# Reading a nanobody interface with a SnoaL-like polyketide cyclase

The target, a SnoaL-like polyketide cyclase from Actinomycetes: MIKDVVKRFYDEVLNVGDLDVADEIVGPEFAPRGGSVRGPEALKQTARYLRNAIPDLRFDIEDLIAEGDRVAIRWTLRGTHEGDFFGFPATGRPLEVRACVVFRLEDGKVAEIWPVIDSSSLPRAA

The starting nanobody: QWQLVESGGGLVQAGGSLRLSCTASGFIFSELFLGWYRQTAGNEREWVALILSSGEAHYADSVKGRFTISRDNAKNTVYLQMNSLKPEDTAVYYCTAVNIGFGLPAEKYWGQGTPVTVSS

Predicted starting complex, target first:
């Protein structure tokens, strides 16, 4: 149900790179905070950025919990740091970035997200 | 529509100082990761510094101890204070911003650049 929408967000759009799925699962008002792009294109932009930075990226879902119109996910992003990522230049080293994200769904589509990144898991320069 | 506008570049003698500024519009500035790159003719852009939304700063080894990145969220401005300048610091300096909208980077934005020349 709404858990499946969030699983597809990561597994199909981000992990597999099936950008057309974004059109099915992302609502028209979805936008990253501070972003200029709304709706499915906002997710597609992220997917392209991440694939460029981490060509072998894999989001591993650690926890997935739903209540009401909300889904909480805890994930680990793994791969090789081969391009710009969060403004850090490529290090060539393995990444293991952790986060917890709350999603709000509306009419079966992603409407809003609230991410918290474990900043200690971000890459270090040099 | 977004903008990143650098200023403060110019000609300076070795050992001198310059302060670069970059003003951002069309963003929620407090949520950006902001940085500086530099480029000499015929070479790839070289990362210089990054400041996270938290204010945590990171530097390339070649500039540690000489350069300081800072941000003023009230003015939507990121700064690069460059001290003890060397001729090797001669480059076009570019302001960058990364939107972290999903807890993930969404896009990297680039300014037009401001030239810095350090004379020996």
């Amino acid at each position: 149900m709404i858990k499946d929408v969030v699983k597809r967000f990561y597994d199909e759009v981000l992990n597999v790179g099936d950008l057309d799925v974004a059109d099915e699962i992302v609502g028209p008002e979805f936008a990253p905070r501070g972003g200029s792009v709304r709706g499915p294109e906002a997710l597609k932009q992220t997917a392209r950025y991440l694939r460029n930075a981490i060509p072998d990226l894999r989001f591993d879902i650690e926890d997935l919990i739903a209540e009401g119109d909300r889904v909480a996910i805890r994930w680990t992003l793994r791969g090789t740091h081969e391009g710009d990522f969060f403004g850090f230049p490529a290090t060539g080293r393995p990444l293991e970035v952790r986060a917890c994200v709350v999603f709000r769904l509306e009419d079966g589509k992603v409407a809003e997200i609230w991410p918290v990144i474990d900043s200690s898991s971000l890459p270090r320069a040099a | 529509q977004w903008q990143l506008v650098e200023s403060g570049g110019g000609l300076v003698q070795a050992g001198g100082s310059l302060r670069l500024s970059c003003t951002a519009s069309g963003f929620i500035f407090s949520e950006l990761f902001l940085g500086w790159y530099r480029q000499t003719a015929g070479n790839e852009r070289e990362w210089v510094a990054l400041i996270l939304s938290s204010g945590e700063a990171h530097y390339a080894d070649s500039v540690k101890g000489r350069f300081t990145i800072s941000r003023d969220n009230a003015k939507n401005t990121v700064y690069l204070q460059m001290n003890s300048l060397k001729p090797e610091d001669t480059a076009v300096y570019y302001c960058t911003a990364v939107n972290i909208g999903f807890g993930l980077p969404a896009e990297k934005y680039w300014g037009q650049g401001t030239p810095v020349t350090v004379s020996s």

The binder's CDR3 loop sets F102, L104 and P105 against a largely hydrophobic site that includes target F30, L43, Y49, L50 and W75. Binder F33, L50 and L52 cover the target's F86–F88 loop, while binder E31 and K108 form salt bridges with target R33 and D84.

All structures and effects on binding here are computed predictions, not measurements. Numbering runs sequentially along each chain, without an antibody scheme. Each mutant is built on and compared with the incumbent, the best design so far.

## 1. G101V and P105L

Binder G101 grazes target P32 and R33, and binder P105 rests against target Y49, L50, F85 and F86. Weaker or stronger: the binder with G101V and P105L?

Result: Neither, by prediction. The valine meets target P32 and G35, while the leucine keeps target Y49 but trades its other partners for Q45 and T46. Gains and losses may cancel, and the start remains the incumbent.

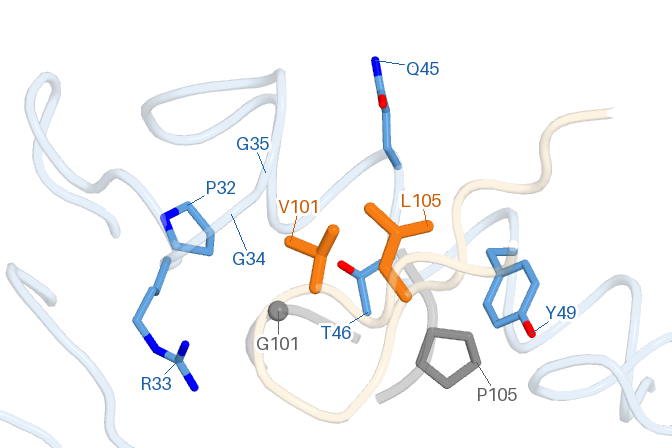
G101V and P105L near target P32, G35 and Y49, with old side chains gray, new ones orange and target residues blue. The close-ups each come from a single predicted structure, whose polar contacts are dashed; a bond that most other predictions lack is treated as absent in the text.

## 2. F33I and L50I

Binder F33 lies against target F86, and binder L50 against target G87 and F88. Could F33I and L50I give the binder a tighter hold?

Result: No, the predicted hold stays similar. Both isoleucines keep those partners, which may explain the tolerance, although binder V98 loses target F86.

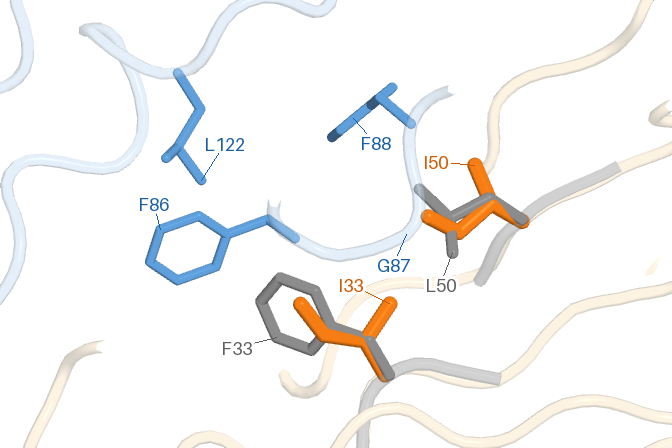
F33I and L50I beside target F86, G87 and F88.

## 3. E107Q

Binder E107, in CDR3, hydrogen-bonds to target Q45. Is binding worse or better with E107Q?

Result: Neither; modelled binding is about unchanged. Glutamine only brushes target Q45 and Y49, suggesting that the hydrogen bond contributes little.

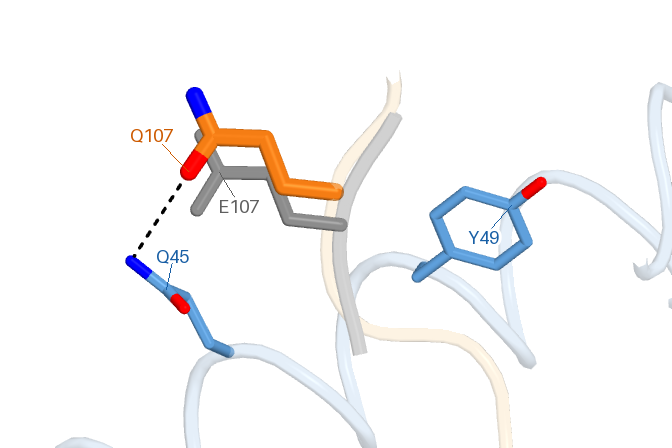
E107Q beside target Q45 and Y49.

## 4. F33L

Binder F33, in CDR1, meets the ring of target F86. In what direction, if any, would F33L move binding?

Result: Downward, in the prediction. Leucine still reaches target F86, but binder V98 and L52 lose target F86 and F88, respectively. Isoleucine is tolerated here alongside L50I, so shape and neighbors may matter more than aromaticity itself.

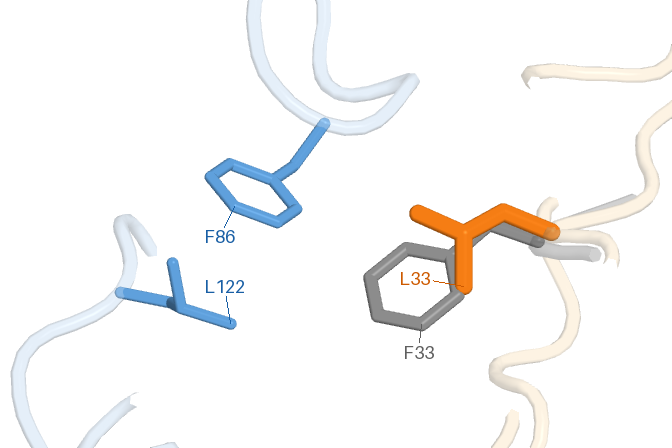
F33L beside target F86 and L122.

## 5. G101N

With no side chain, binder G101 in CDR3 only skims target P32 and R33. Weaker or stronger: the binder with G101N?

Result: Stronger, as computed, and this mutant becomes the incumbent. Asparagine settles against target P32 and hydrogen-bonds to the backbone of target A42. Its short amide plausibly anchors the loop, outweighing a lost contact between binder F102 and target T46.

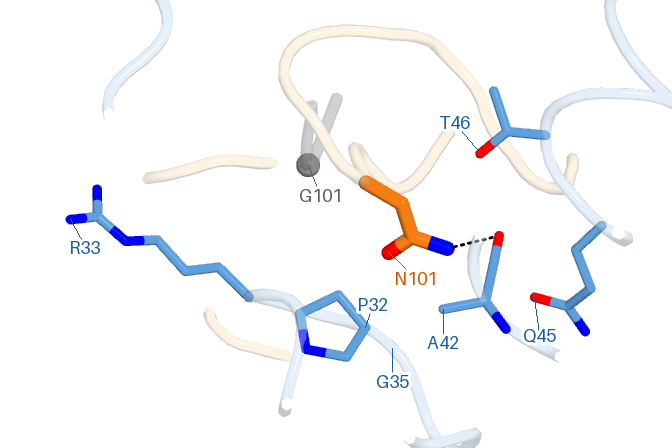
G101N among target P32, A42 and Q45.

## 6. F33Y and E107R

In this incumbent, binder F33 contacts target F86 and L122, while binder E107 just reaches target Q45 and Y49. Could F33Y and E107R tighten the hold?

Result: Yes, a tighter hold is predicted, and both replacements carry forward. Tyrosine keeps target F86 but not L122, arginine grazes target Y49, and binder L104 loses target L50. These contacts do not explain the gain.

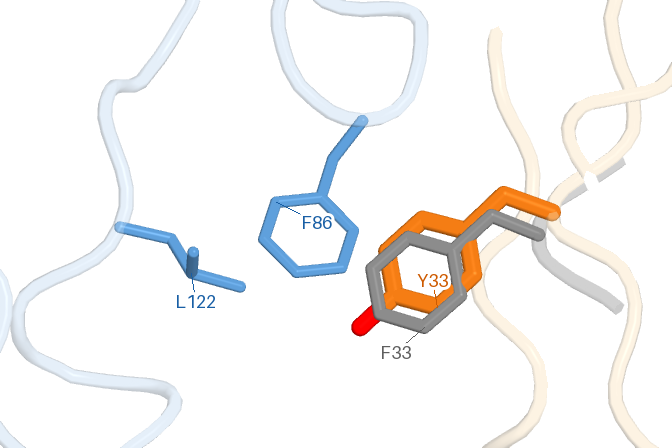
F33Y beside target F86 and L122.

## 7. P105I and R107V

Binder P105 nestles among target Y49, L50, F85 and F86, and binder R107 skims target Y49. Is binding worse or better with P105I and R107V?

Result: Far worse, by prediction. The pose shifts, taking isoleucine to target F30, P32, T46 and I113 and leaving valine without a stable partner. Losing proline's rigid ring may reshape CDR3, though either replacement could contribute.

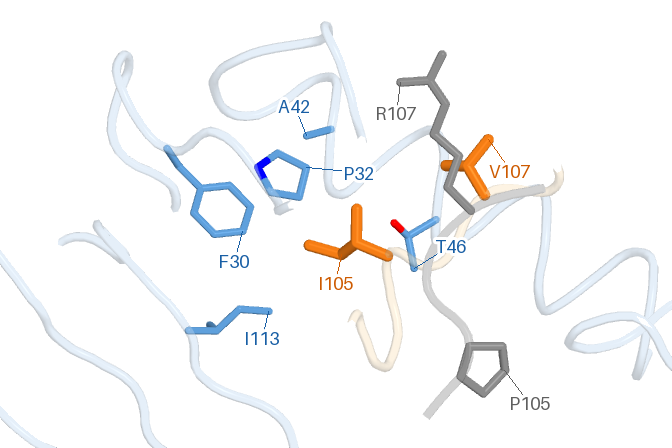
P105I and R107V with target F30, P32, T46 and I113, the old binder overlaid on the new pose.

## 8. I28L and V98L

Binder I28, in CDR1, touches target G34, and binder V98, in CDR3, touches target Y49 and F86. Which way, if any, would I28L and V98L move binding?

Result: Sharply downward, in the model. The binder repositions: its L28 has no lasting contact, its L98 keeps only target F86, and its N101 loses the bond to target A42. Even conservative changes in shape can apparently upset the fit.

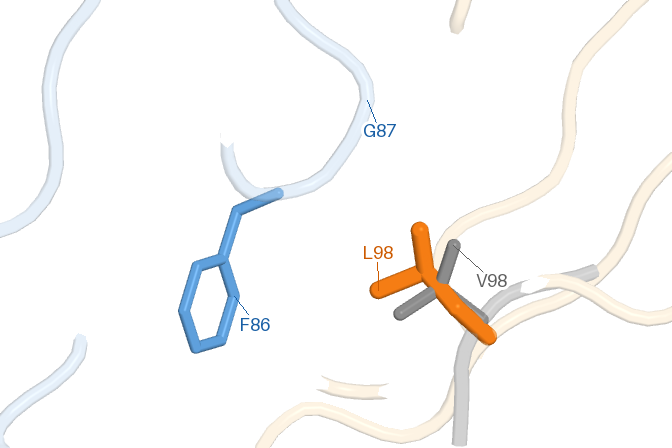
V98L near target F86 and G87, the old binder overlaid on the new pose.

## 9. Y33F and R107H

Binder Y33 leans on target F86, while binder R107 has only a glancing contact with target Y49. Weaker or stronger: the binder with Y33F and R107H?

Result: Stronger, by prediction, making this the incumbent. Phenylalanine keeps target F86, and histidine brushes target Q45 and Y49. Only E107H separates this design from mutant 5, so it accounts for the net gain since then, though such light contacts do not show why.

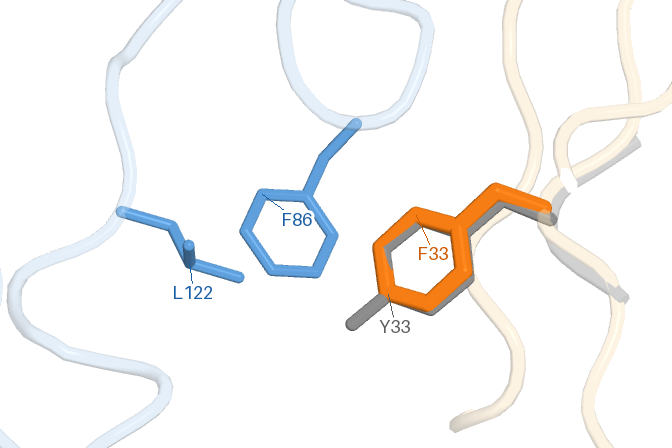
Y33F beside target F86 and L122.

## 10. N99E and N101G

Binder N99, in CDR3, grazes target G34, G35 and Q45, while binder N101 holds target P32 and the A42 backbone. Could N99E and N101G give a tighter hold?

Result: No, a looser hold is expected. Glutamate gains hydrogen bonds to target S36, but glycine gives up the bond to target A42. The new bonds probably fail to make up for the missing asparagine.

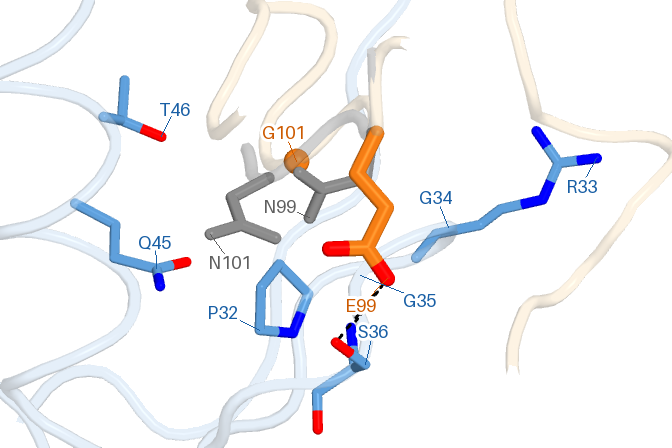
N99E and N101G near target P32, G35 and S36.

## 11. I28T and P105G

Binder I28 rests on target G34, and binder P105 on target Y49, L50, F85 and F86. Is binding worse or better with I28T and P105G?

Result: Much worse, as modelled. In an altered pose, threonine finds no steady partner and glycine only skims target T46. Both replacements remove hydrophobic surface, and glycine may also loosen the loop.

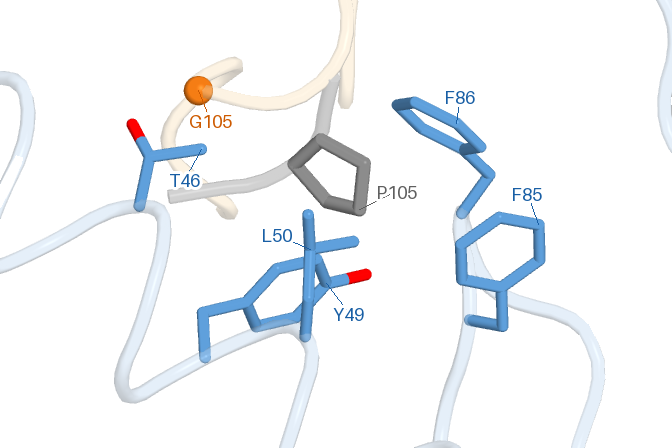
P105G with target Y49, L50, F85 and F86.

## 12. I100N and F102Y

In CDR3, binder I100 contacts target F86, and binder F102 sits among target F9, F30, A42, L43 and I113. In what direction, if any, would I100N and F102Y move binding?

Result: Steeply downward, by prediction. Asparagine leaves target F86, while tyrosine bonds to the target A31 backbone but loses F9, A42 and L43. Polar groups likely suit these greasy surfaces poorly, though the two effects cannot be separated.

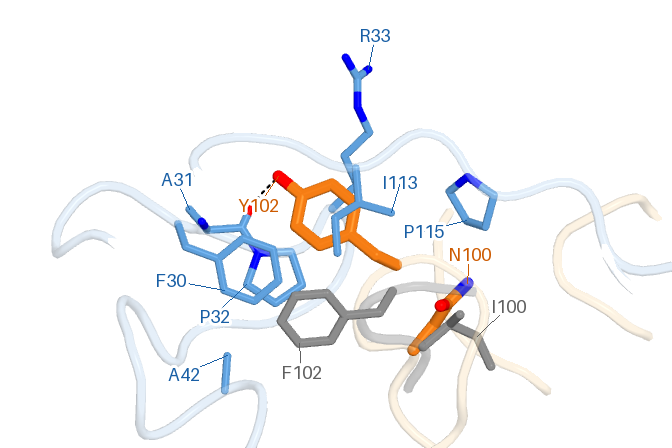
I100N and F102Y near target F30, A31, P32 and I113.

## 13. E31H and N101V

Binder E31 pairs with target R33 and bonds to the G34 backbone, while binder N101 engages target P32 and A42. Weaker or stronger: the binder with E31H and N101V?

Result: Far weaker, as computed. Histidine scarcely reaches target R33, and valine keeps target P32 but has no side-chain hydrogen bond to offer. Losing both polar anchors is the likely cost, despite a new salt bridge from binder E56 to target R124.

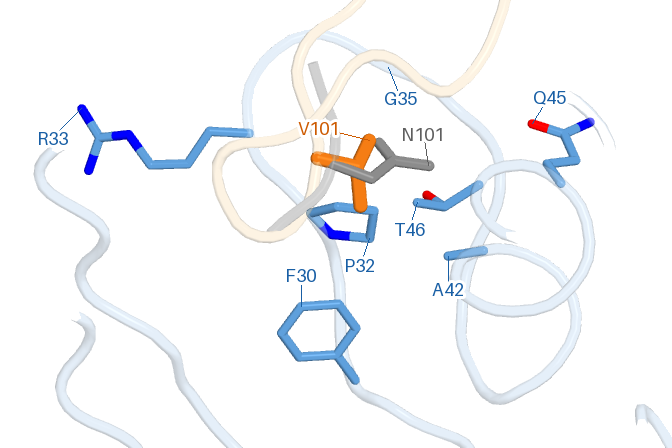
N101V near target P32, A42 and Q45.

## 14. H107G

Binder H107 lightly touches target Q45 and Y49. Could H107G give the binder a tighter hold?

Result: No, the predicted hold stays similar, and the incumbent keeps histidine. Glycine still grazes target Y49, suggesting that the histidine ring itself supplies little.

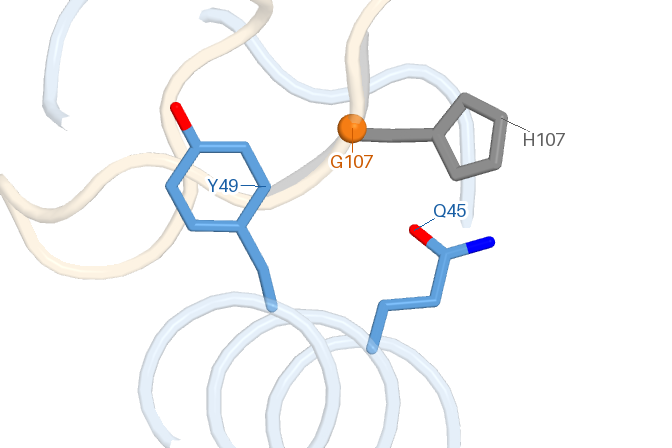
H107G beside target Q45 and Y49.

## 15. N101S and P105V

Binder N101 meets target P32 and A42, and binder P105 meets target Y49, L50, F85 and F86. Is binding worse or better with N101S and P105V?

Result: Far worse, in the prediction. The pose changes and serine makes no bond to target A42, perhaps being too short. Valine keeps target Y49 and bonds through its backbone to target T46. Binder F102 loses target F9 and F30, suggesting that the disturbance spreads along the loop.

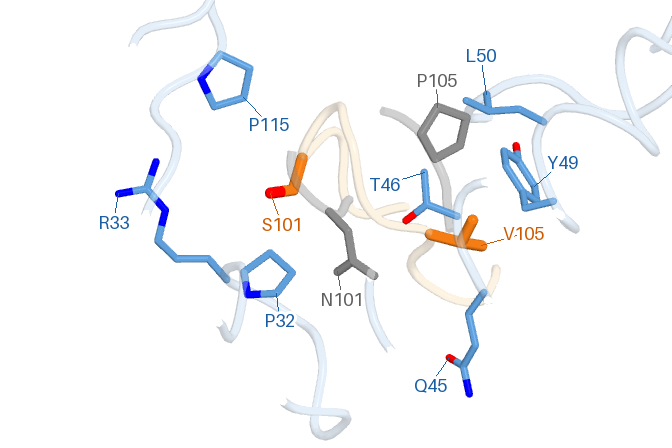
N101S and P105V near target P32, T46 and Y49.

## 16. G103R and P105N

Binder G103, in CDR3, skims target F86, P115 and I117, while binder P105 occupies the patch around target Y49 and F85. Which way, if any, would G103R and P105N move binding?

Result: Far downward, by prediction. The binder cannot be placed reliably, so its contacts are uncertain. A bulky charge and a polar amide plausibly fit this hydrophobic site badly.

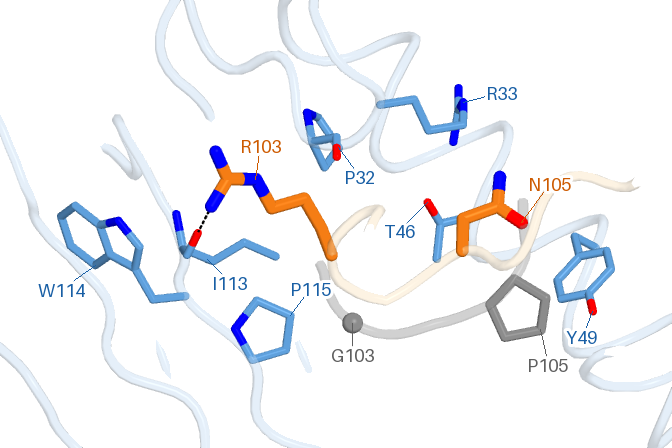
G103R and P105N with target P32, T46, Y49 and P115.

## 17. N101W

Binder N101 lies against target P32 and bonds to the target A42 backbone. Weaker or stronger: the binder with N101W?

Result: Much weaker, as modelled. Tryptophan spreads over target P32, G35, V37, A42 and Q45, but the hydrogen bond disappears and binder V98 loses target Y49. Extra surface seems a poor substitute for a compact polar fit.

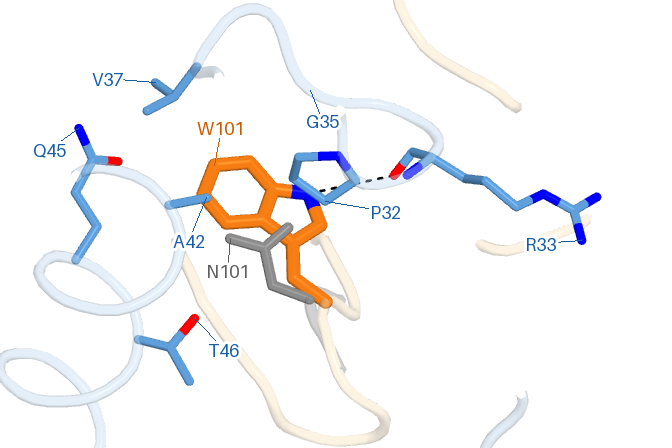
N101W among target P32, G35, V37, A42 and Q45.

## 18. N101M

Binder N101 again starts beside target P32, bonded to target A42. Could N101M tighten the hold?

Result: No, the predicted hold is looser. Methionine contacts target P32, A42 and Q45 without the hydrogen bond, and binder V98 again loses target Y49. Its slimmer, flexible chain may explain why it costs less than tryptophan.

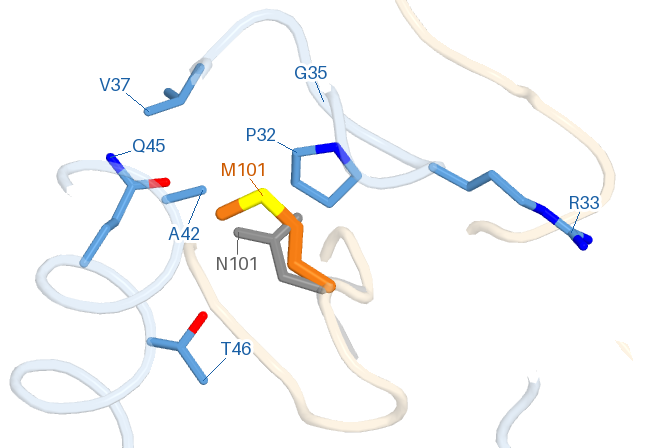
N101M among target P32, A42 and Q45.

## What this target wants

The best design is mutant 9, which carries G101N and E107H and is predicted to bind far better than the start, with a confidently modelled interface.

Its sequence: QWQLVESGGGLVQAGGSLRLSCTASGFIFSELFLGWYRQTAGNEREWVALILSSGEAHYADSVKGRFTISRDNAKNTVYLQMNSLKPEDTAVYYCTAVNINFGLPAHKYWGQGTPVTVSS

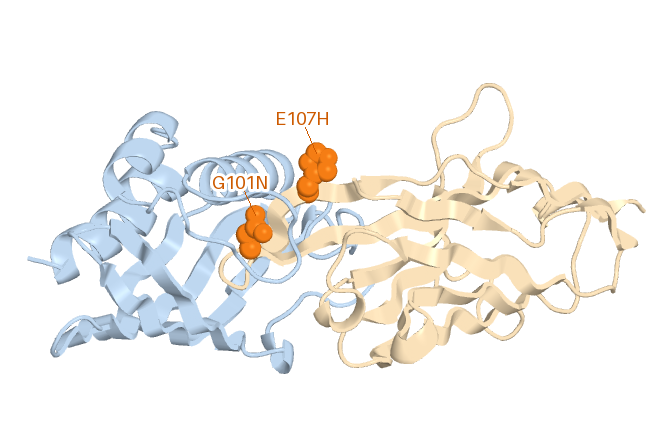
The final complex, with the target pale blue, the binder pale orange and the G101N and E107H side chains as orange spheres.

The predictions favor a hydrophobic CDR3 core: binder F102 against target F9, F30 and L43, binder L104 against target L50, F59 and W75, and binder P105 against target Y49 and F85. Beside it, they favor asparagine at binder position 101, reaching the target A42 backbone, over methionine, tryptophan or glycine.

Around that core, nonpolar binder F33, V98 and I100 surround target F86, CDR2 covers target F88, and binder E31 and K108 complement the charges of target R33 and D84. The case for binder L104 and K108 rests on contacts alone, as neither is replaced. Binder position 107 seems less demanding, with glycine doing about as well as histidine.

The predictions discourage F33L, the I28L and V98L pair, and added polarity across binder positions 100, 102 and 103. They also favor keeping binder P105: apart from the neutral mutant with leucine, every mutant lacking it fares far worse, although each carries a second replacement.